# Minibinder substitutions against a G39P domain protein

The target is the replicative helicase inhibitor G39P N-terminal domain-containing protein from Bacillaceae.

Target sequence: MTLEQVEQILNTINAAYARFEVTDERMVLWTELLQDMDYEKVNYRLKQHIKNNKFPPSIAEISVYEAPKNEHLEKVKQWEREGAERIEREKNRPKPPNPFA

Starting binder sequence: SEALQSFLSLLSSIRNGLRTGGATRRELRILLRMAREARRAVERESHDPRVPARHRRVYKVAVARGDVKLPAPARAIAQ

This is the structural model for those sequences.
């Protein structure tokens, strides 16, 4: 989800719970943790939480999807593995440009 | 913005790679370079008047937090 969608999630919590504040630091942290999740699904869980709970949710209580863990690291590992295999097979050929260099 | 999301996810990936020991020194260096590029893009957006003022403030907070949140060993690897 986008920063704007995370802001909507936080504003919904602020509207439902008087002691919950939307700070700039909270927007950064909640964006970091929610950005790989589906907005509509998180928002649905949020509304169910509000109907059934007196207190603001933790991020864990409204999380609906765990993104592939450490996606950037997995892509770097895959790129490095594929590059190494090509190097071993084709040591005397020009290398393609590395998009991460 | 995509720059903010990339920056935050890259910081998370770096911290998790260090915490779990799942990332080699070389892999951390690549991730740190990518994070620096995303950081520069976020910083540029934080000064762009076409971006809403609330979001510009959030971008500045994200950059400042990112500079502090990386463990000293990760910053040393980036050099």
């Amino acid at each position: 989800m986008t920063l704007e969608q995370v802001e909507q999630i936080l504003n919904t919590i602020n509207a439902a719970y008087a002691r919950f504040e939307v700070t700039d630091e909270r927007m950064v942290l909640w964006t970091e943790l929610l950005q790989d999740m589906d907005y509509e699904k998180v928002n649905y869980r949020l509304k169910q939480h509000i109907k059934n709970n007196k207190f603001p949710p933790s991020i864990a209580e409204i999380s609906v999807y765990e993104a592939p863990k450490n996606e950037h690291l997995e892509k770097v590992k895959q790129w490095e593995r594929e590059g190494a295999e090509r190097i071993e097979r084709e040591k005397n050929r020009p290398k393609p440009p590395n998009p991460f260099a | 913005s995509e720059a903010l999301q990339s920056f935050l996810s890259l910081l998370s990936s770096i911290r998790n790679g260090l915490r779990t020991g799942g990332a080699t020194r070389r892999e951390l260096r690549i991730l740190l370079r990518m994070a620096r590029e995303a950081r520069r893009a976020v910083e540029r957006e934080s000064h762009d008047p076409r971006v809403p003022a609330r979001h510009r403030r959030v971008y500045k907070v994200a950059v400042a937090r990112g500079d502090v949140k990386l463990p000293a060993p990760a910053r040393a690897i980036a050099q």

All structures here are computed, and every binding outcome is a prediction drawn from their interfaces rather than a measurement.

## 1. Leu8 to Gln

The starting binder is the first template. Its Leu8, in helix 1, lies against target Thr31 and Glu32. In terms of predicted binding, substituting Gln is a step backward from the template.

Gln8 rests on target Gln35 instead. Binder Asn16 gains a hydrogen bond to target Asn70, but binder Arg54 loses its salt bridge with target Asp24. A polar amide probably covers this face of the target helix less well than leucine.

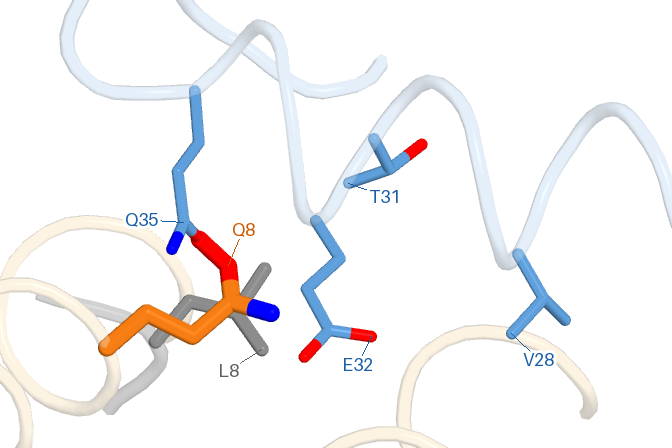
Leu8 to Gln near target Thr31, Glu32 and Gln35, with the old side chain gray, the new one orange and target residues blue. Here and below, any dashes link polar atoms that lie close in one sampled model; the text follows the consensus of the predictions, so the two can differ.

## 2. Arg54 to Tyr and Val58 to Ile

In binder helix 3, Arg54 forms a salt bridge with target Asp24, hydrogen bonds to the Val22 backbone and touches Met27. Binder Val58 contacts target Asp24 and Met27. With Tyr54 and Ile58, the modelled complex seems more loosely bound.

Ile58 keeps the valine's contacts, whereas Tyr54 touches only target Glu7, and binder His55 loses its hydrogen bond to that glutamate. Removing a positive charge from this acidic patch is a plausible cause, although neither substitution is tested alone.

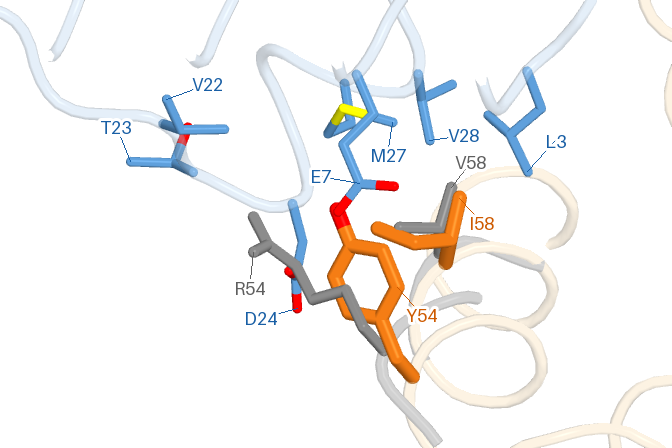
Arg54 to Tyr and Val58 to Ile, with target Glu7, Val22, Asp24 and Met27.

## 3. Leu10 to Val

Leu10, in binder helix 1, sits against target His72. For the substitution to Val, the computed binding call is essentially unchanged relative to the template.

Val10 still reaches the histidine, so a shorter hydrophobic side chain appears sufficient. Elsewhere, binder Gln5 loses its hydrogen bond to the target Met1 backbone, while binder Met34 gains contact with target His72.

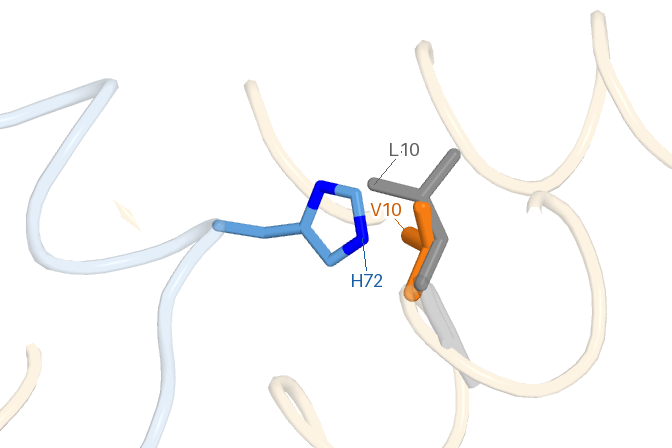
Leu10 to Val beside target His72.

## 4. Arg15 to Ala

Arg15, in binder helix 1, forms a salt bridge with target Glu32. The Ala15 variant shows about the same predicted binding as the template.

Alanine makes no lasting contact with the target. The salt bridge may be worth little because binder Lys69 also pairs with target Glu32 in the template.

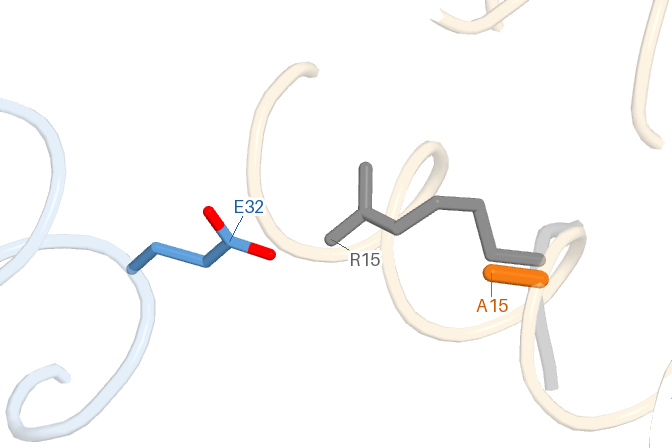
Arg15 to Ala near target Glu32.

## 5. Gln5 to Phe and Ser12 to Asn

In binder helix 1, Gln5 hydrogen bonds to the target Met1 backbone and, through its own backbone, to target Gln35, which it also lies against. Binder Ser12 only grazes target Glu32. Predicted binding with Phe5 and Asn12 worsens.

Phe5 stays against target Gln35 without either hydrogen bond, and Asn12 brushes target Glu32 and Gln35. An aromatic ring may suit these polar surroundings poorly, but the two effects cannot be separated.

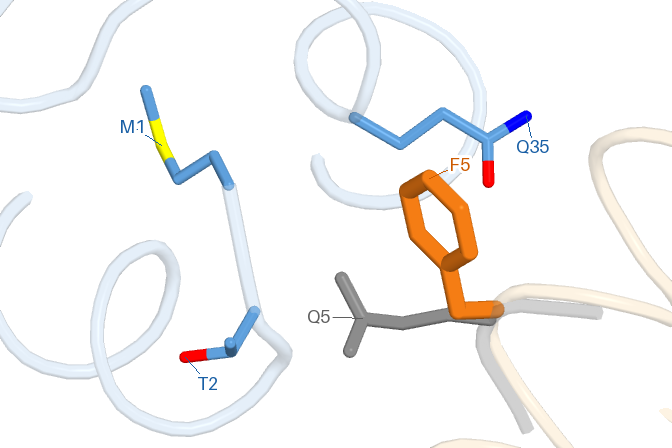
Gln5 to Phe, with target Met1, Thr2 and Gln35.

## 6. Asn16 to Trp

Asn16, in binder helix 1, makes only marginal contact with Asn70 in a target loop. Introducing Trp is expected to leave binding to the target intact.

The indole lies against target Asn70 and Leu73, and binder Met34 reaches target Trp79, while binder Ser13 no longer rests on target His72. The site apparently has room for bulk without rewarding it.

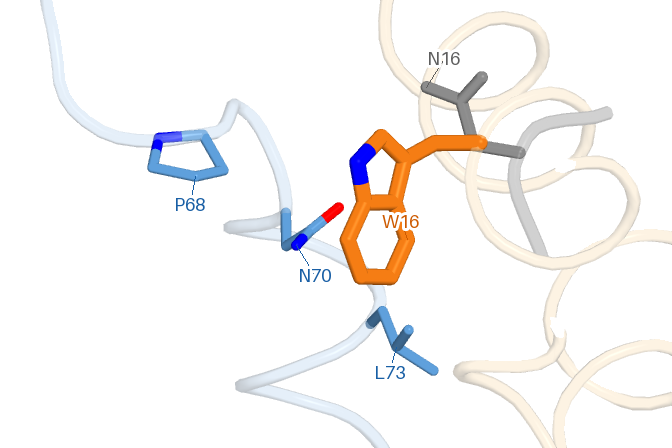
Asn16 to Trp, with target Pro68, Asn70 and Leu73.

## 7. Ser9 to Glu and Arg33 to Val

Ser9, in binder helix 1, hydrogen bonds to target His72, and Arg33, in helix 2, skims target Phe100. In terms of predicted binding, the combination of Glu9 and Val33 falls behind the template.

Glu9 keeps the hydrogen bond, Val33 has no steady partner, and binder Gln5 loses contacts with target Met1 and Gln35. Those Gln5 losses also occur harmlessly in variant 3, so the contacts do not explain the decline. Both substitutions make the binder more negative, which may be unfavorable against a site rich in acidic residues.

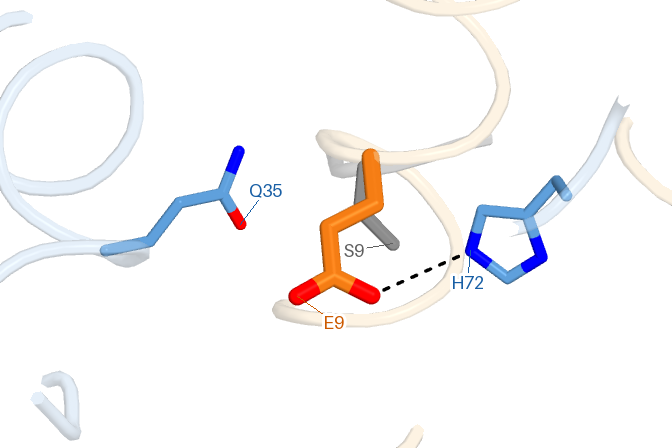
Ser9 to Glu, with target Gln35 and His72.

## 8. Ser6 to Asn

Ser6, in binder helix 1, is at the limit of contact with target His72. With Asn here, the modelled complex seems just as tightly bound.

Asn6 is equally peripheral, which probably accounts for the tolerance. New contacts from binder Gln5 to target Thr2 and from binder Met34 to target Trp79 bring no evident benefit.

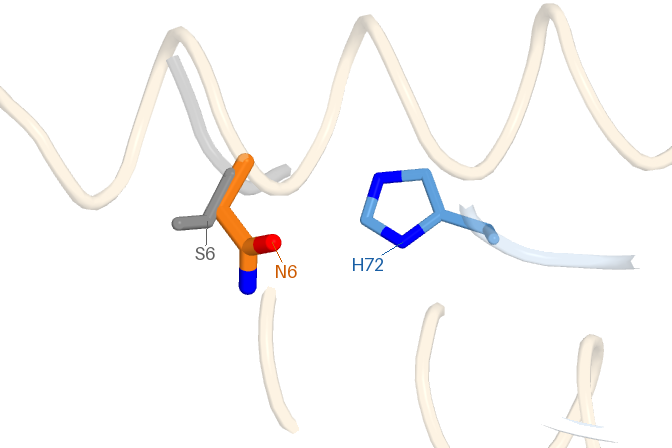
Ser6 to Asn near target His72.

## 9. Leu10 to Tyr

Binder Leu10, which contacts target His72, is now replaced by Tyr. The computed binding call stays level with the template.

Tyr10 also rests on the histidine. Since Val, Leu and Tyr perform alike, this contact seems insensitive to side-chain size.

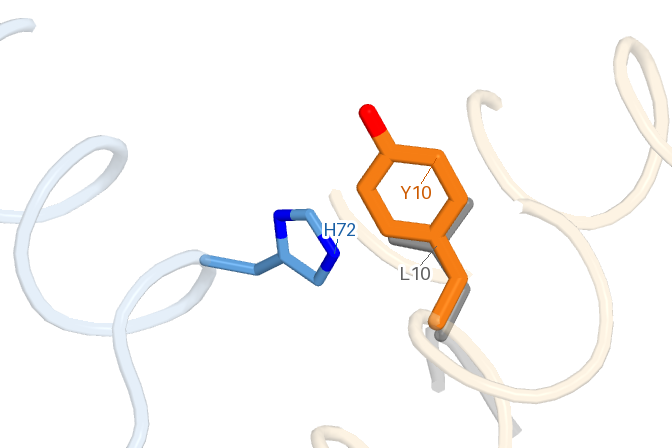
Leu10 to Tyr beside target His72.

## 10. Tyr59 to Met

Tyr59, in binder helix 3, leans on target Leu3. The Met59 variant shows better predicted binding and becomes the template.

Met59 has no persistent target contact, and the only addition, binder Gln5 against target Thr2, also appears in variant 8 without benefit. The contacts therefore leave the gain unexplained. A flexible side chain may let the binder's helices settle more favorably than the rigid ring does.

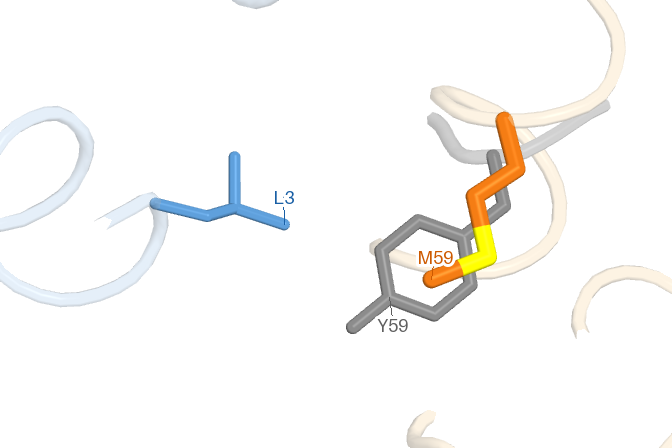
Tyr59 to Met near target Leu3.

## 11. Ala62 to Phe

Ala62, in binder helix 3, touches only target Val28. Predicted binding with Phe improves by a large margin, and this variant becomes the template, carrying Met59 forward.

Phe62 spreads across target Val28, Thr31 and Glu32. Helix 1 contacts also change: binder Gln5 loses its hydrogen bonds, binder Ser12 and Leu8 engage target Gln35, and the binder Ser1 backbone hydrogen bonds to target Glu4. The likely explanation is that a larger hydrophobic side chain fills space against the target helix that alanine leaves open.

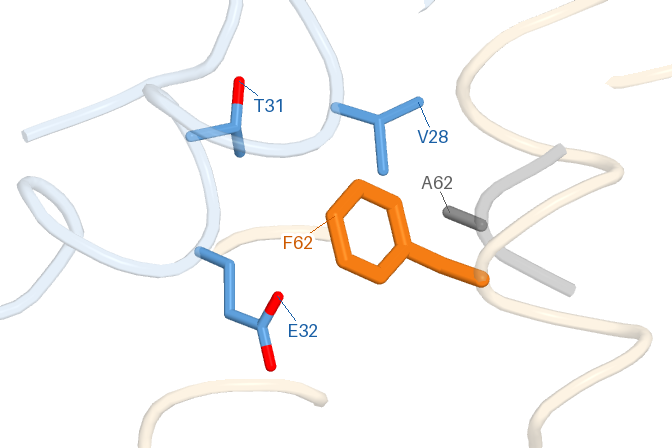
Ala62 to Phe, with target Val28, Thr31 and Glu32.

## 12. Asn16 to Leu

In the new template, binder Asn16 still only brushes target Asn70. Introducing Leu is expected to keep binding about where it is.

Leu16 settles against target Pro68 and Asn70. As with Trp, added contact on this loop seems to count for little by itself, and the template retains Asn16.

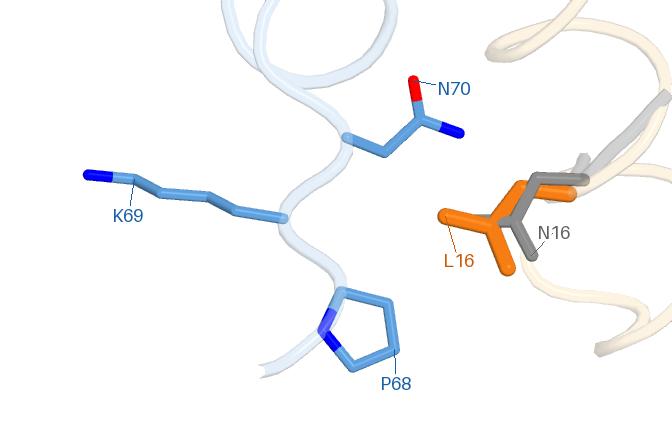
Asn16 to Leu, with target Pro68, Lys69 and Asn70.

## 13. Ser6 to Arg

Binder Ser6 remains on the fringe of target His72. In terms of predicted binding, substituting Arg is neither a gain nor a loss.

Arg6 hardly reaches the histidine and finds no acidic partner. Together with the Asn result, this suggests that position 6 contributes little to the interface.

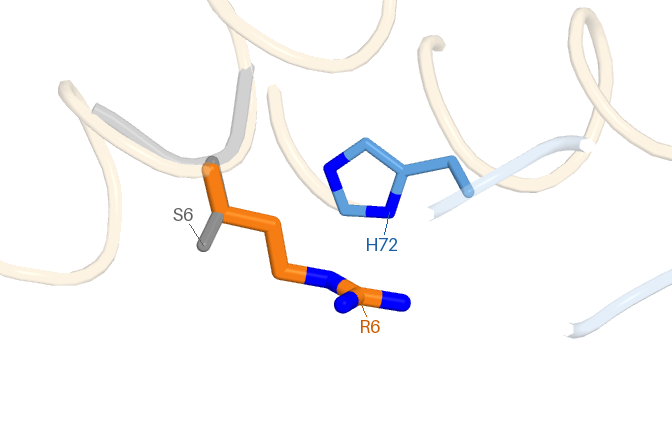
Ser6 to Arg near target His72.

## 14. Glu27 to Gln

Glu27, in binder helix 2, lies against target Leu73, Val76 and Lys77 and forms a salt bridge with the lysine. With Gln, the modelled complex seems about as tightly bound as the template.

Gln27 gives up the salt bridge but preserves the packing and adds a hydrogen bond to target Glu80. One polar interaction probably offsets the other, so the negative charge appears dispensable.

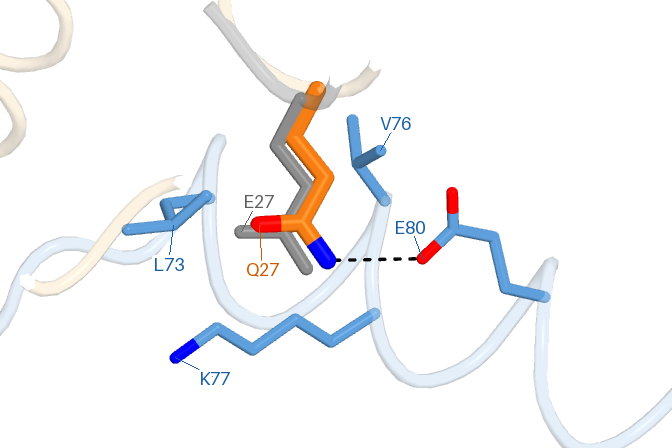
Glu27 to Gln, with target Leu73, Val76, Lys77 and Glu80.

## 15. Asn16 to Tyr and Glu27 to Gln

Binder Asn16, which grazes target Asn70, becomes Tyr, while binder Glu27, which contacts target Leu73, Val76 and Lys77, again becomes Gln. The computed binding call is largely unchanged relative to the template.

Tyr16 covers target Pro68, Lys69 and Asn70, but binder Ser13 loses its hydrogen bonds to that asparagine. Gln27 again bonds to target Glu80, this time without touching target Leu73. The gains and losses may roughly cancel.

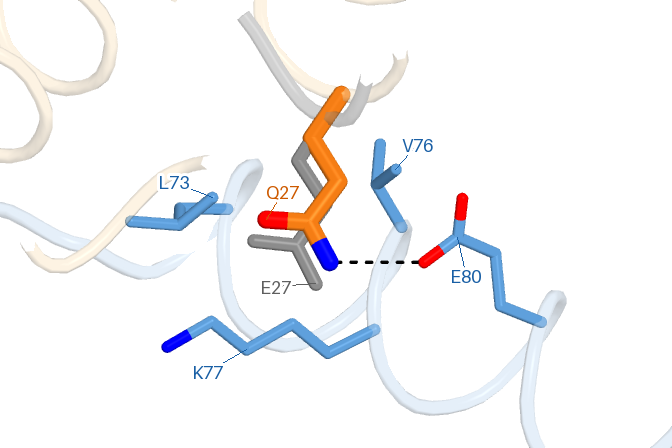
Glu27 to Gln, with target Leu73, Val76, Lys77 and Glu80.

## 16. Phe62 to Val

Binder Phe62 spans target Val28, Thr31 and Glu32. The Val62 variant shows similar predicted binding, and the template keeps Phe.

Val62 contacts only target Val28, while binder Arg65 moves onto the same valine and binder Val58 onto target Asp24. The advantage over alanine thus does not seem to require an aromatic ring or its wider reach. Modest hydrophobic bulk over target Val28 may be enough.

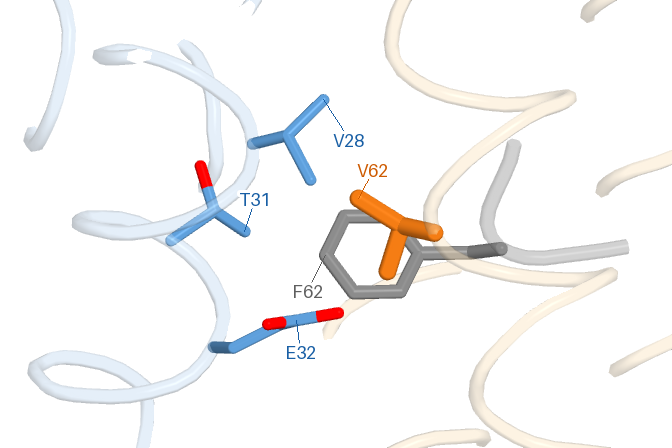
Phe62 to Val, with target Val28, Thr31 and Glu32.

## 17. Leu11 to Gln and Asn16 to Leu

In binder helix 1, Leu11 has no stable contact with the target, and Asn16 lightly touches target Asn70. Predicted binding with Gln11 and Leu16 improves, and both pass into the template.

Leu16 again lies on target Pro68 and Asn70, while Gln11 stays out of contact. Leu16 alone is neutral on the same template in variant 12, which points to Gln11, either by itself or together with Leu16. The contacts offer no mechanism, though an indirect effect on how helix 1 sits is possible.

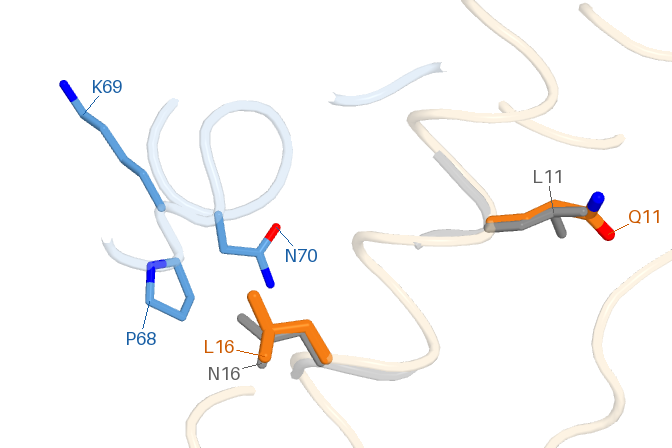
Leu11 to Gln and Asn16 to Leu, with target Pro68, Lys69 and Asn70.

## 18. Leu10 to Val

Binder Leu10 still rests on target His72 in the updated template. Introducing Val is expected to leave binding essentially as it is.

Val10 maintains the contact, as in variant 3, again suggesting that side-chain length matters little here. The template keeps Leu10.

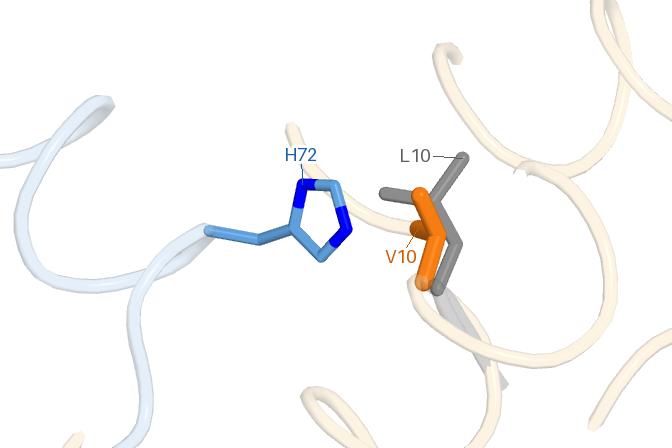
Leu10 to Val beside target His72.

## What the predictions favor

The best design is variant 17, which carries Leu11 to Gln, Asn16 to Leu, Tyr59 to Met and Ala62 to Phe. Its interface is modelled with confidence, and its predicted binding is far better than that of the starting binder.

Final binder sequence: SEALQSFLSLQSSIRLGLRTGGATRRELRILLRMAREARRAVERESHDPRVPARHRRVMKVFVARGDVKLPAPARAIAQ

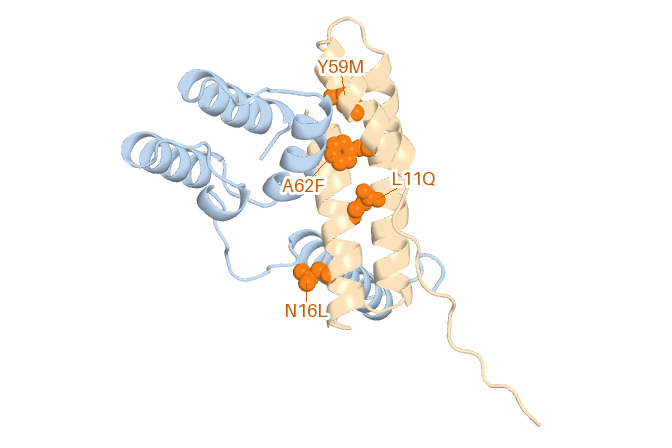
The whole final complex, with the target pale blue, the binder pale orange and side chains that differ from the start as orange spheres.

The predictions most clearly favor a hydrophobic residue larger than alanine, Phe or Val, at binder position 62, joining Val58 and Val61 over target Val28. Nearby acidic residues are met by binder arginines: Arg54 and Arg57 pair with target Asp24, and Arg65 with target Glu32. Binder His55 hydrogen bonds to target Glu7.

At a second patch, binder Ala23, Ile30 and Leu31 provide nonpolar cover across target His72, Leu73 and Val76. Binder Ser9 and Ser13 hydrogen bond to target His72 and Asn70, respectively, and binder Arg26 pairs with target Glu80. Of these, only Ser9 is varied, so their roles are inferred from the structures. Binder position 27 accepts Glu or Gln, and positions 6, 10, 15 and 16 tolerate each single substitution tried. Met59, and Gln11 alongside Leu16, are favored even though neither Met59 nor Gln11 steadily touches the target.

The predictions argue against Gln in place of Leu8 and against three pairs whose members are not tested separately: Tyr54 with Ile58, Phe5 with Asn12, and Glu9 with Val33. They also give little reason to add bulk along the target loop from Pro68 to Asn70 for the sake of contact alone.